The starting design is a 125-residue nanobody, modelled against a helical patch on a DUF2383 domain-containing protein from Pelagicoccus. All structures and outcomes here come from computer prediction and may not match real binding.

Target sequence: MKTTEINQTPVDICNQLLRGELSAVETYGKAIEKFAREPEATVFIQIRDLHERSVEQLRSQVELMSGVPSDSSGSWGMLVNAVQATANVMGKGSALEVLKRGEVYGMRDYEEALGKSDLDEASSKLIRDVLLPRCRENIVALDQLDDS

Starting nanobody: QVQLVESGGGLVQAGGSLRLSCAASGRTDDTFYMGWFRQAPGKEREFVAAILVMLELPYYADSVKGRFTISRDNAKNTVYLQMNSLKPEDTAVYYCAALLSDGTWSTKSGGWDYWGQGTQVTVSS

Predicted structure:
Amino acid sequence: MKTTEINQTPVDICNQLLRGELSAVETYGKAIEKFAREPEATVFIQIRDLHERSVEQLRSQVELMSGVPSDSSGSWGMLVNAVQATANVMGKGSALEVLKRGEVYGMRDYEEALGKSDLDEASSKLIRDVLLPRCRENIVALDQLDDS
Amino acid sequence: QVQLVESGGGLVQAGGSLRLSCAASGRTDDTFYMGWFRQAPGKEREFVAAILVMLELPYYADSVKGRFTISRDNAKNTVYLQMNSLKPEDTAVYYCAALLSDGTWSTKSGGWDYWGQGTQVTVSS
């Protein structure tokens, strides 16, 4: 007999991804404040702008499916202060690793969503062609900061 | 409320290895960091290692870098400390600790919210 764990709707899937993107916007906001006078801040602003685009695209997709877009980061919100907290104790290099690992986990979440049979084709196309490649670009940009 | 139970302590010869476990139970979904501290007789409790739980990012005290590895099994709510190349100076009671998401990360023991009972590690010459 089936249970509720099989009944994740496309709206639920997209809203979970949206909560991750909302957290990313907030987290980069804190990173920009922490590193405001450092050259890395320019890259963080560019990445935050891309996450803001992802937020808007996921909101629009949820609305097209007649859902209500999430306006909070949910459990992902736990990470909003992680960059500052890590930088204060372990330094900037460790704080950059927090941002990179967050992008990797977001990428994994997109990959897992693409594997779900409940996800509609339009949402799958958005994730595959736009949102997932954007995560990969962000990881490359962060890796280039480590090389500087 | 979070309960932490350590296991895996014991007696080992210098150069040997031990793996400590810390099983977390109760309300664990707000846990920001989990970590290990140790206290040798007559000394203050000192930071050993921590892991940023959600991203599985490890951090180490300088005295253990390269010898100890902290890791987590999300399915079991369990954090591990693999201790290699053990020295007599590593002899201590090892405590697991947890910091909730509204706390301030610190290498000081006073900043952590929940503690286990400790497990003895003894490294003989």
């Amino acid at each position: 007999m089936k249970t509720t764990e099989i009944n994740q709707t496309p709206v639920d899937i997209c809203n979970q991804l949206l909560r991750g993107e909302l957290s990313a916007v907030e987290t980069y906001g804190k990173a920009i404040e922490k590193f405001a006078r450092e050259p890395e801040a320019t890259v963080f602003i560019q990445i935050r702008d891309l996450h803001e685009r992802s937020v808007e695209q996921l909101r629009s997709q949820v609305e097209l499916m007649s859902g209500v877009p999430s306006d909070s980061s949910g459990s992902w919100g736990m990470l909003v202060n992680a960059v500052q907290a890590t930088a204060n104790v372990m330094g900037k290099g460790s704080a950059l690793e927090v941002l990179k690992r967050g992008e990797v986990y977001g990428m994994r979440d997109y990959e897992e969503a693409l594997g779900k049979s409940d996800l509609d084709e339009a949402s799958s196309k958005l994730i595959r062609d736009v949102l997932l490649p954007r995560c990969r670009e962000n990881i490359v940009a962060l890796d280039q900061l480590d090389d500087s | 409320q979070v309960q932490l139970v350590e296991s895996g302590g014991g007696l080992v010869q210098a150069g040997g290895s031990l793996r400590l476990s810390c099983a977390a139970s109760g309300r664990t979904d707000d846990t920001f960091y989990m970590g290990w501290f140790r206290q040798a007789p007559g000394k203050e409790r000192e930071f050993v290692a921590a892991i940023l739980v959600m991203l599985e990012l490890p951090y180490y005290a300088d005295s253990v870098k390269g010898r100890f590895t902290i890791s987590r099994d999300n399915a079991k709510n369990t954090v591990y400390l693999q201790m290699n190349s053990l020295k007599p100076e590593d002899t201590a009671v090892y405590y697991c600790a947890a910091l909730l998401s509204d706390g301030t990360w610190s290498t000081k023991s006073g900043g952590w919210d929940y503690w286990g009972q400790g497990t003895q590690v003894t490294v003989s010459s």

Numbering runs sequentially along each chain, without an antibody scheme, and residues are the binder's unless marked as the target's. In CDR1, Phe32 touches target Ala82 and Tyr33 hydrogen-bonds to target Thr86. In CDR2, Leu52, Met54, Leu55, Leu57 and Tyr59 cover a largely hydrophobic surface that includes target Trp76, Leu79, Met90 and Val98. In CDR3, Ser101 meets target Met78, and Trp105 lies against target Ala85 and Val89.

Each variant is built on and compared with the template, the best design so far.

## Variant 1

Does binding rise after F32N/Y59S? Phe32 touches target Ala82, and Tyr59 covers target Thr86, Met90 and Ser94.

Prediction: No, it falls, and no reliable pose emerges. Trading both rings for small polar groups may remove too much contact surface.

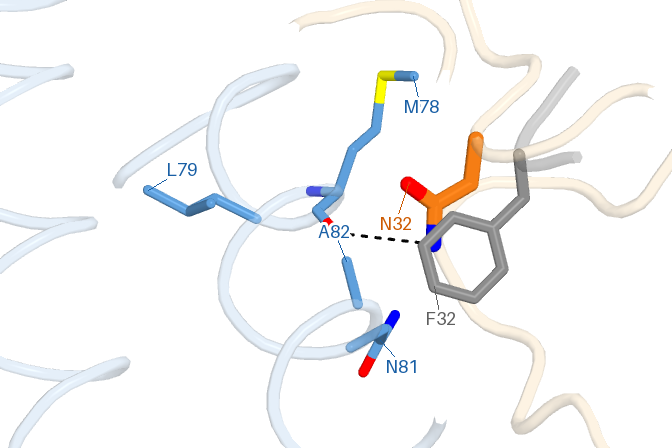
F32N is shown near target Met78, Leu79 and Ala82, with the old side chain gray, the new one orange and target residues blue. These views use one predicted model apiece and draw its polar contacts as dashes; the discussion ignores those that don't recur across predictions.

## Variant 2

Does F32D/W105F hold the target more tightly? Phe32 meets target Ala82, and Trp105 meets target Ala85 and Val89.

Prediction: Seemingly not; its grip loosens. The placement is uncertain, so neither mutation can be singled out.

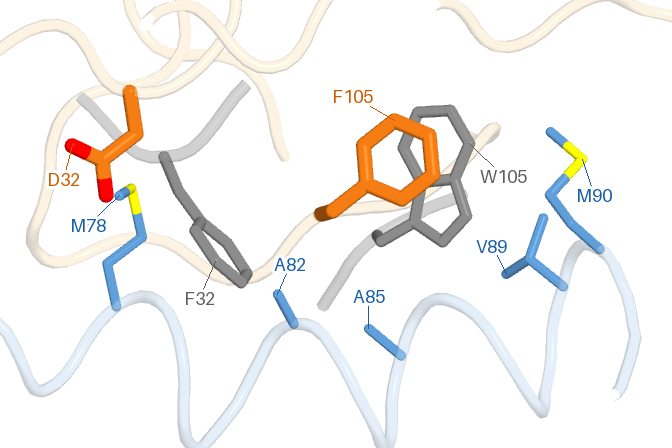
F32D and W105F are shown with target Met78, Ala82, Ala85, Val89 and Met90.

## Variant 3

Does W105F/G111A reduce the binder's hold? Trp105 rests on target Ala85 and Val89, while Gly111 in CDR3 has no stable contact.

Prediction: Yes, the hold is reduced. There is no dependable pose to explain why.

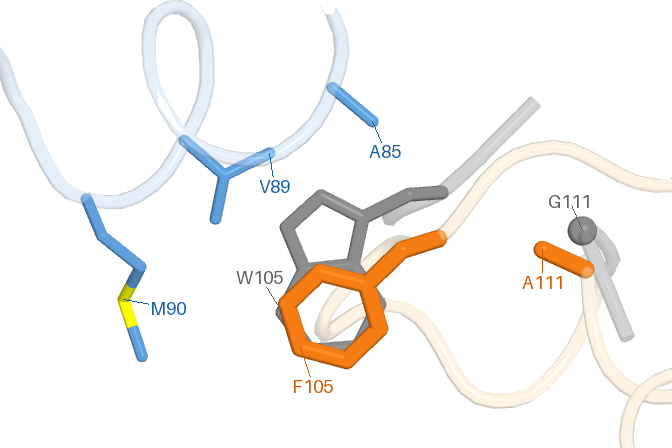
W105F and G111A are shown with target Ala85, Val89 and Met90.

## Variant 4

Should L57A/W105F be avoided? Leu57 lies against target Glu97, Val98 and Arg101, and Trp105 against target Ala85 and Val89.

Prediction: No, it boosts binding and becomes the template. Ala57 only grazes target Val98 and Arg101, while Phe105 covers target Val89 and Met90. Met54 gains target Tyr105, and Tyr59 takes over Tyr33's hydrogen bond to target Thr86. Phe32 leaves target Ala82, and Leu52 eases off target Val98. Since W105F fares poorly with its earlier partners, trimming Leu57 may be what lets the binder settle differently.

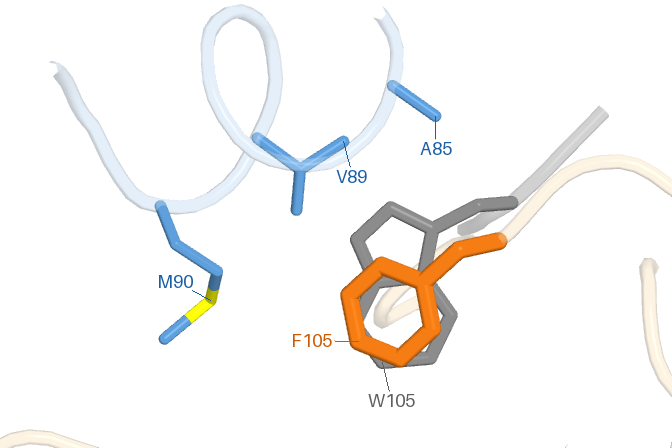
W105F is shown with target Ala85, Val89 and Met90.

## Variant 5

Does binding rise after F32W/Y59G? Phe32 now contacts target Met78 and Leu79, while Tyr59 bonds to target Thr86 and touches target Met90.

Prediction: No, it falls sharply, with no trustworthy pose. Glycine offers neither tyrosine's ring nor its hydroxyl, and tryptophan may add crowding.

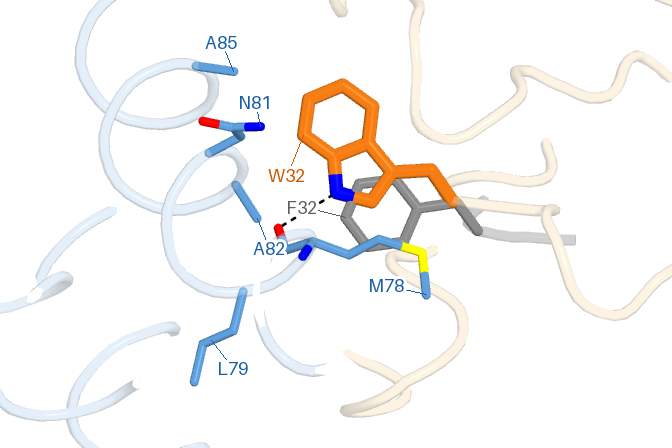
F32W is shown with target Met78, Leu79, Asn81, Ala82 and Ala85.

## Variant 6

Does F32M/Y33I grip more tightly? Phe32 sits against target Met78 and Leu79, and Tyr33 only brushes target Ala82 and Thr86.

Prediction: Seemingly not; its grip loosens greatly and the pose is unresolved. Tyr33 might support the loops in ways its light contacts do not show.

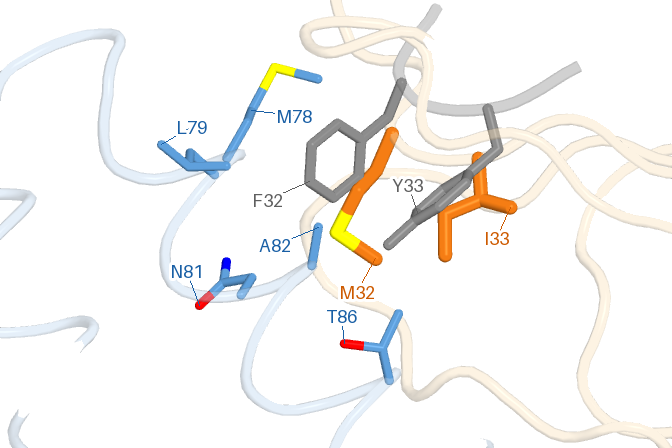
F32M and Y33I are shown with target Met78, Leu79, Ala82 and Thr86.

## Variant 7

Does F32D/G110S weaken the hold? Phe32 touches target Met78 and Leu79, while Gly110 in CDR3 makes no lasting contact.

Prediction: No, the hold becomes firmer, and both mutations join the template. Asp32 keeps target Met78, and Ser110 stays off the interface. Leu52 gains target Ala82, and Met54 gains target Met78. Removing the ring may let CDR2 settle closer, or serine may steady CDR3.

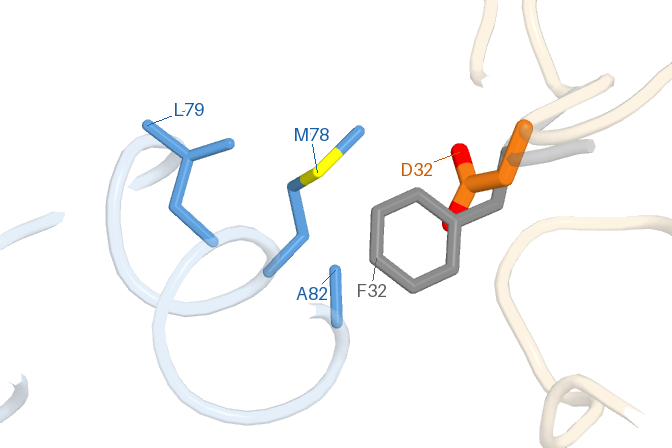
F32D is shown with target Met78, Leu79 and Ala82.

## Variant 8

Should S106N/G111A be avoided? Neither CDR3 residue touches the target consistently.

Prediction: No, it boosts binding, and both mutations are carried forward. Asn106 brushes target Val89, and Ala111 makes no stable contact. So little new contact hardly explains the gain; replacing a flexible glycine might help this version of the loop keep its shape.

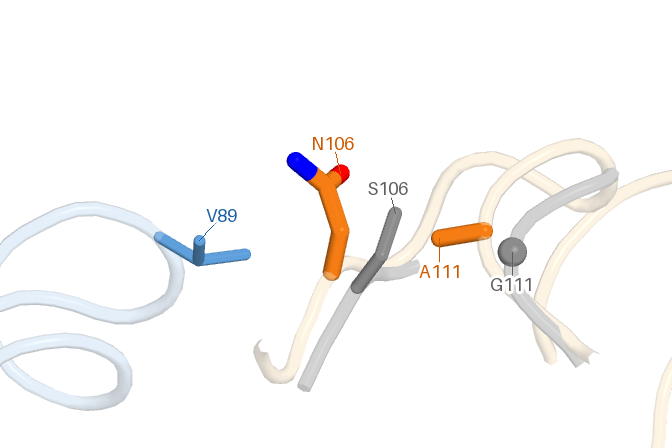
S106N and G111A are shown with target Val89.

## Variant 9

Does binding rise after D29E/Y59F? Asp29 in CDR1 is off the interface, while Tyr59 bonds to target Thr86 and rests on target Met90.

Prediction: No, it falls steeply. Glu29 remains off the interface. Phe59 touches target Thr86, Ser94 and Val98, but loses the hydrogen bond and target Met90, while Met54 loses target Leu79. The missing hydroxyl is the likelier cause, as it may fix the ring's position.

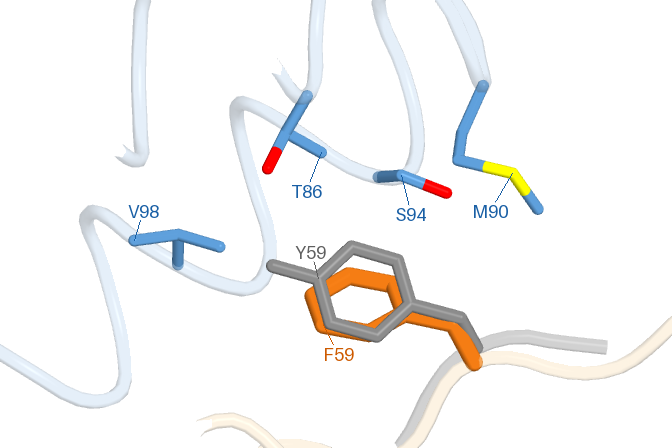
Y59F is shown with target Thr86, Met90, Ser94 and Val98.

## Variant 10

Does the double reversion A57L/N106S hold on more tightly? Ala57 skims target Val98 and Arg101, and Asn106 skims target Val89.

Prediction: Seemingly not; its grip loosens greatly. Leu57 again covers target Glu97, Val98 and Arg101, Ser106 still brushes target Val89, and Met54 loses target Met78. Leucine may prop CDR2 in a poorer position despite its extra contacts, though losing Asn106 could also matter.

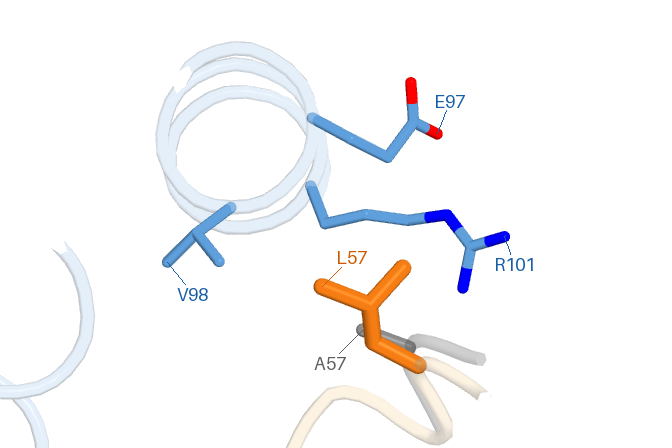
A57L is shown with target Glu97, Val98 and Arg101.

## Variant 11

Does M54R/F105W reduce the hold? Met54 nestles among target Trp76, Met78, Leu79 and Tyr105, while Phe105 covers target Val89 and Met90.

Prediction: Yes, the hold is greatly reduced, and no convincing pose remains. Burying arginine's charge in a hydrophobic cluster is probably costly, and the larger ring at binder position 105 may contribute.

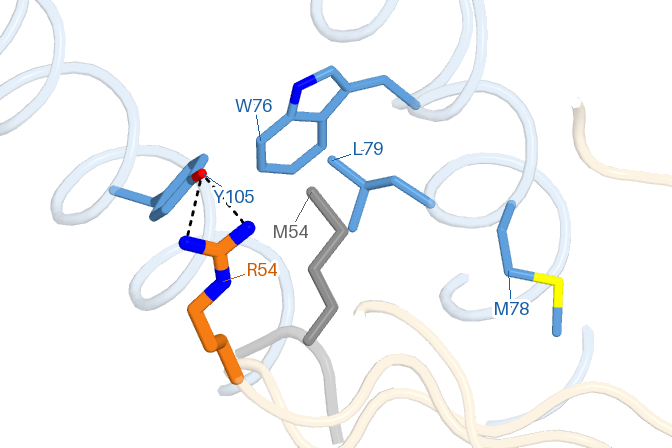
M54R is shown with target Trp76, Met78, Leu79 and Tyr105.

## Variant 12

Should D32K/Y59K be avoided? Asp32 touches target Met78, and Tyr59 engages target Thr86 and Met90.

Prediction: Yes, binding drops sharply and the placement becomes uncertain. Both lysines bring charge toward methionines, and a flexible Lys59 is unlikely to reproduce tyrosine's flat packing and hydrogen bond.

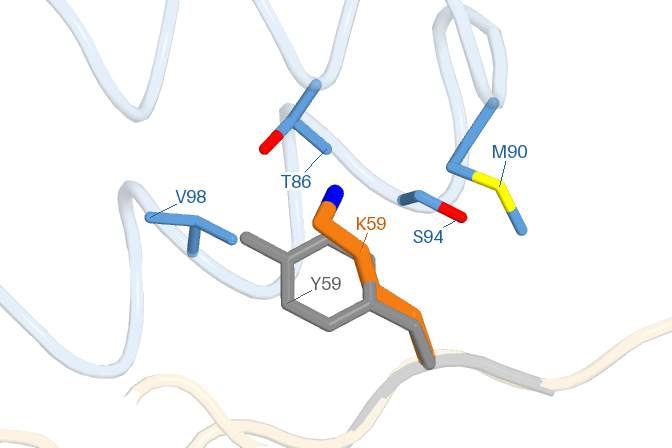
Y59K, with the variant laid onto the template's pose, is shown with target Thr86, Met90, Ser94 and Val98.

## Variant 13

Does binding rise after L52V/L55Y? Leu52 lightly touches target Met78, Leu79, Ala82 and Val98. Leu55 fits against target Leu79, Arg101, Gly102 and Tyr105.

Prediction: No, it falls steeply, without a reliable pose. Tyrosine may be too large for the space over target Gly102, and the shorter valine may leave a gap.

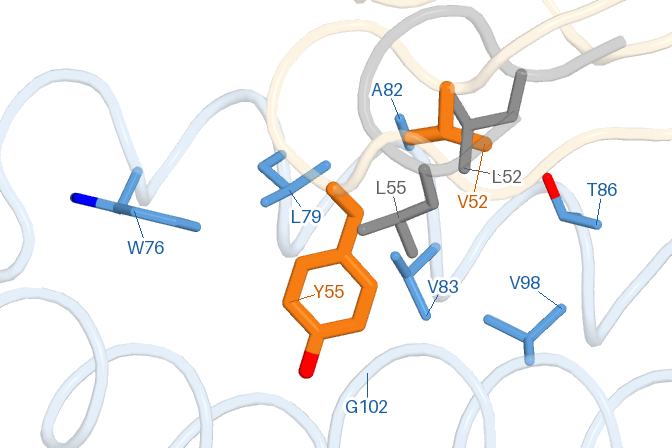
L52V and L55Y are shown with target Trp76, Leu79, Ala82, Val98 and Gly102.

## Variant 14

Does D32M/M54W grip more tightly? Both original residues touch target Met78, and Met54 also reaches target Trp76, Leu79 and Tyr105.

Prediction: Seemingly not; its grip loosens greatly. Met32 keeps target Met78. Trp54 loses that contact but retains the others and adds a hydrogen bond to target Tyr105. A rigid, bulky ring may fit this cluster less well than pliable methionine, even with the extra bond.

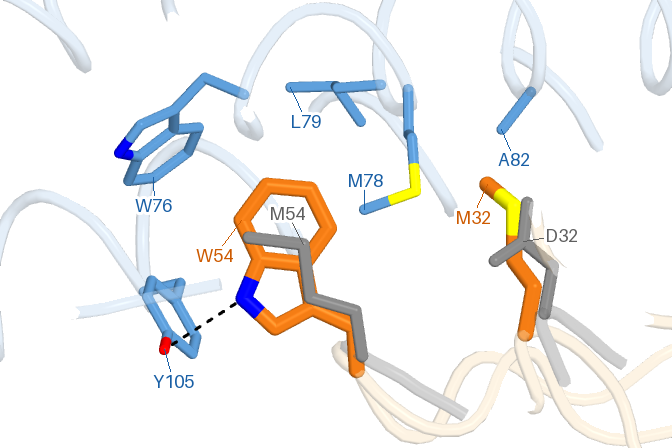
D32M and M54W are shown with target Trp76, Met78, Leu79, Ala82 and Tyr105.

## Variant 15

Does Y59L/T104M weaken the hold? Tyr59 bonds to target Thr86 and contacts target Met90, while Thr104 in CDR3 grazes target Ala85.

Prediction: Yes, the hold is reduced. Leu59 reaches only target Ser94, and Met104 brushes target Asn81 and Ala85. Ala57 presses closer to target Val98 and Arg101, while Met54 loses target Leu79. As with Y59F, losing the hydrogen bond may let CDR2 shift.

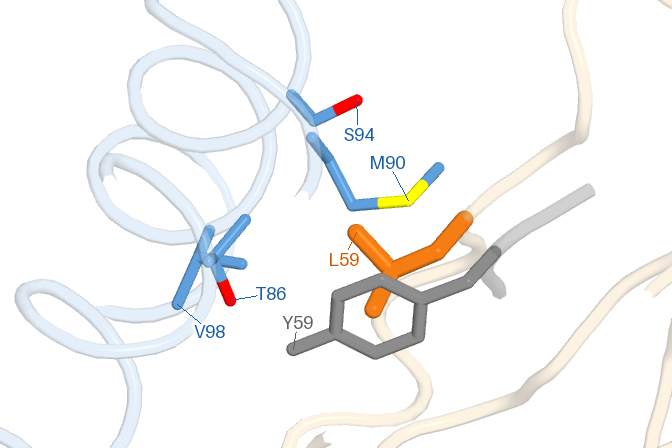
Y59L is shown with target Thr86, Met90, Ser94 and Val98.

## Variant 16

Should D32L/L99I be avoided? Asp32 rests on target Met78, and Leu99 in CDR3 has no stable contact.

Prediction: Not necessarily; it is about neutral, and the template stays. Leu32 keeps target Met78, and Ile99 remains off the interface. Leu52 gains target Leu79, while target Met78 trades Met54 for Ser101. Binder position 32 apparently does not need a negative charge.

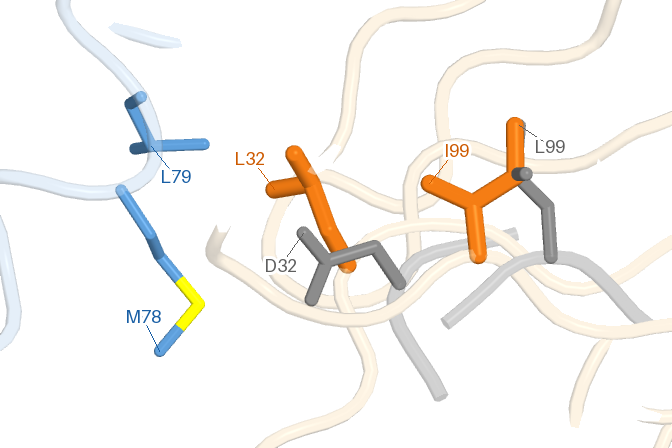
D32L and L99I are shown with target Met78 and Leu79.

## Variant 17

Does binding rise after D32W/F105W? Asp32 meets target Met78, and Phe105 lies over target Val89 and Met90.

Prediction: No, it falls sharply. Trp32 keeps target Met78, but Trp105 exchanges target Val89 and Met90 for Ala85, and Met54 loses target Leu79. Either bulky ring could be pushing the binder out of position.

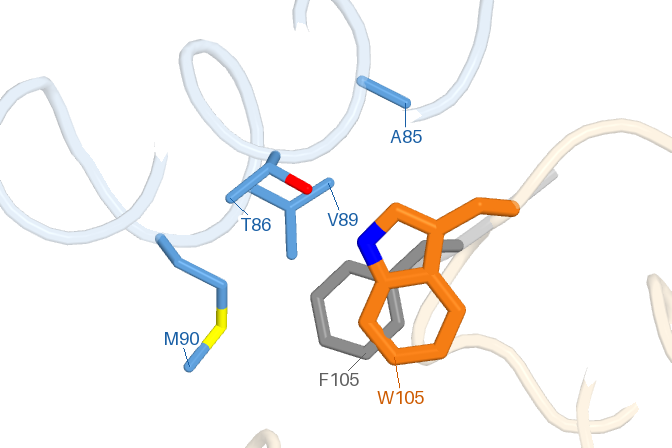
F105W is shown with target Ala85, Thr86, Val89 and Met90.

## Variant 18

Does D32K/Y33W hold on more tightly? Asp32 contacts target Met78, and Tyr33 just reaches target Ala82.

Prediction: Seemingly not; its grip loosens greatly, leaving no dependable pose. Charge reversal or crowding in CDR1 could be responsible.

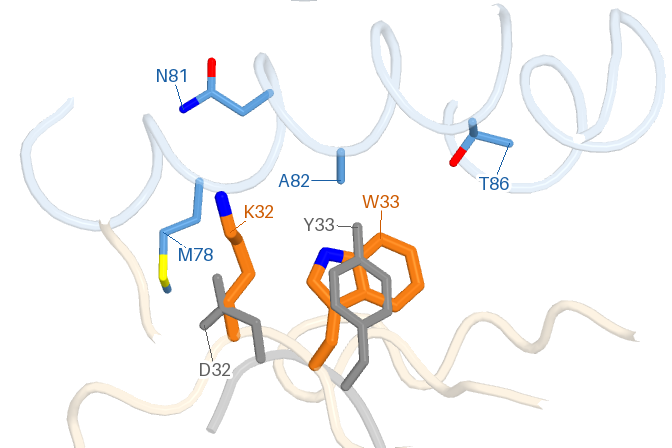
D32K and Y33W are shown with target Met78, Asn81, Ala82 and Thr86.

## The final design

The best design overall is variant 8, carrying F32D/L57A/W105F/S106N/G110S/G111A. It is predicted to bind far better than the starting design, with moderate confidence in the modelled interface.

Final nanobody: QVQLVESGGGLVQAGGSLRLSCAASGRTDDTDYMGWFRQAPGKEREFVAAILVMLEAPYYADSVKGRFTISRDNAKNTVYLQMNSLKPEDTAVYYCAALLSDGTFNTKSSAWDYWGQGTQVTVSS

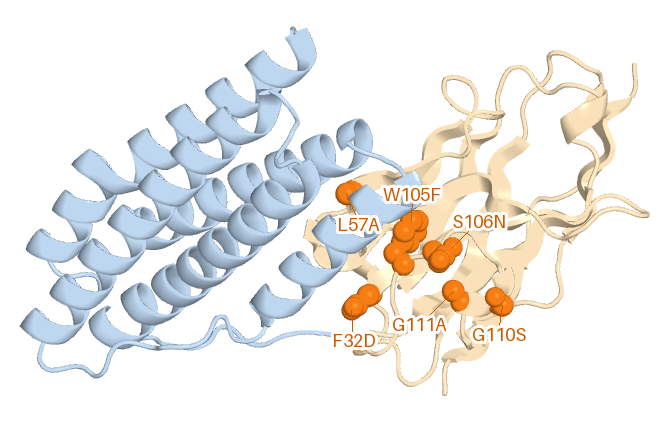
The whole final complex is shown with the target pale blue, the binder pale orange and the side chains that differ from the start as orange spheres.

## What this target wants

The predictions favor an interface built around CDR2. Flexible, hydrophobic Met54 sits among target Trp76, Met78, Leu79 and Tyr105, and aliphatic Leu55 fits against target Leu79, Arg101, Gly102 and Tyr105. The backbone of Glu56 hydrogen-bonds to target Arg101. Tyr59 supplies both a ring against target Met90 and a hydroxyl for target Thr86. In CDR3, the medium-sized aromatic Phe105 covers target Val89 and Met90, with Thr107 also touching target Val89.

Around this core, the predictions favor a small residue at binder position 57 and a modestly sized one, aspartate or leucine, at position 32 beside target Met78. Asn106, Ser110 and Ala111 may help through loop shape.

Because mutations come in pairs, individual effects remain inferences. Still, the predictions argue against replacing Tyr33 or Tyr59, putting positive charge at binder positions 32 or 54, and placing larger rings at 32, 54, 55 or 105.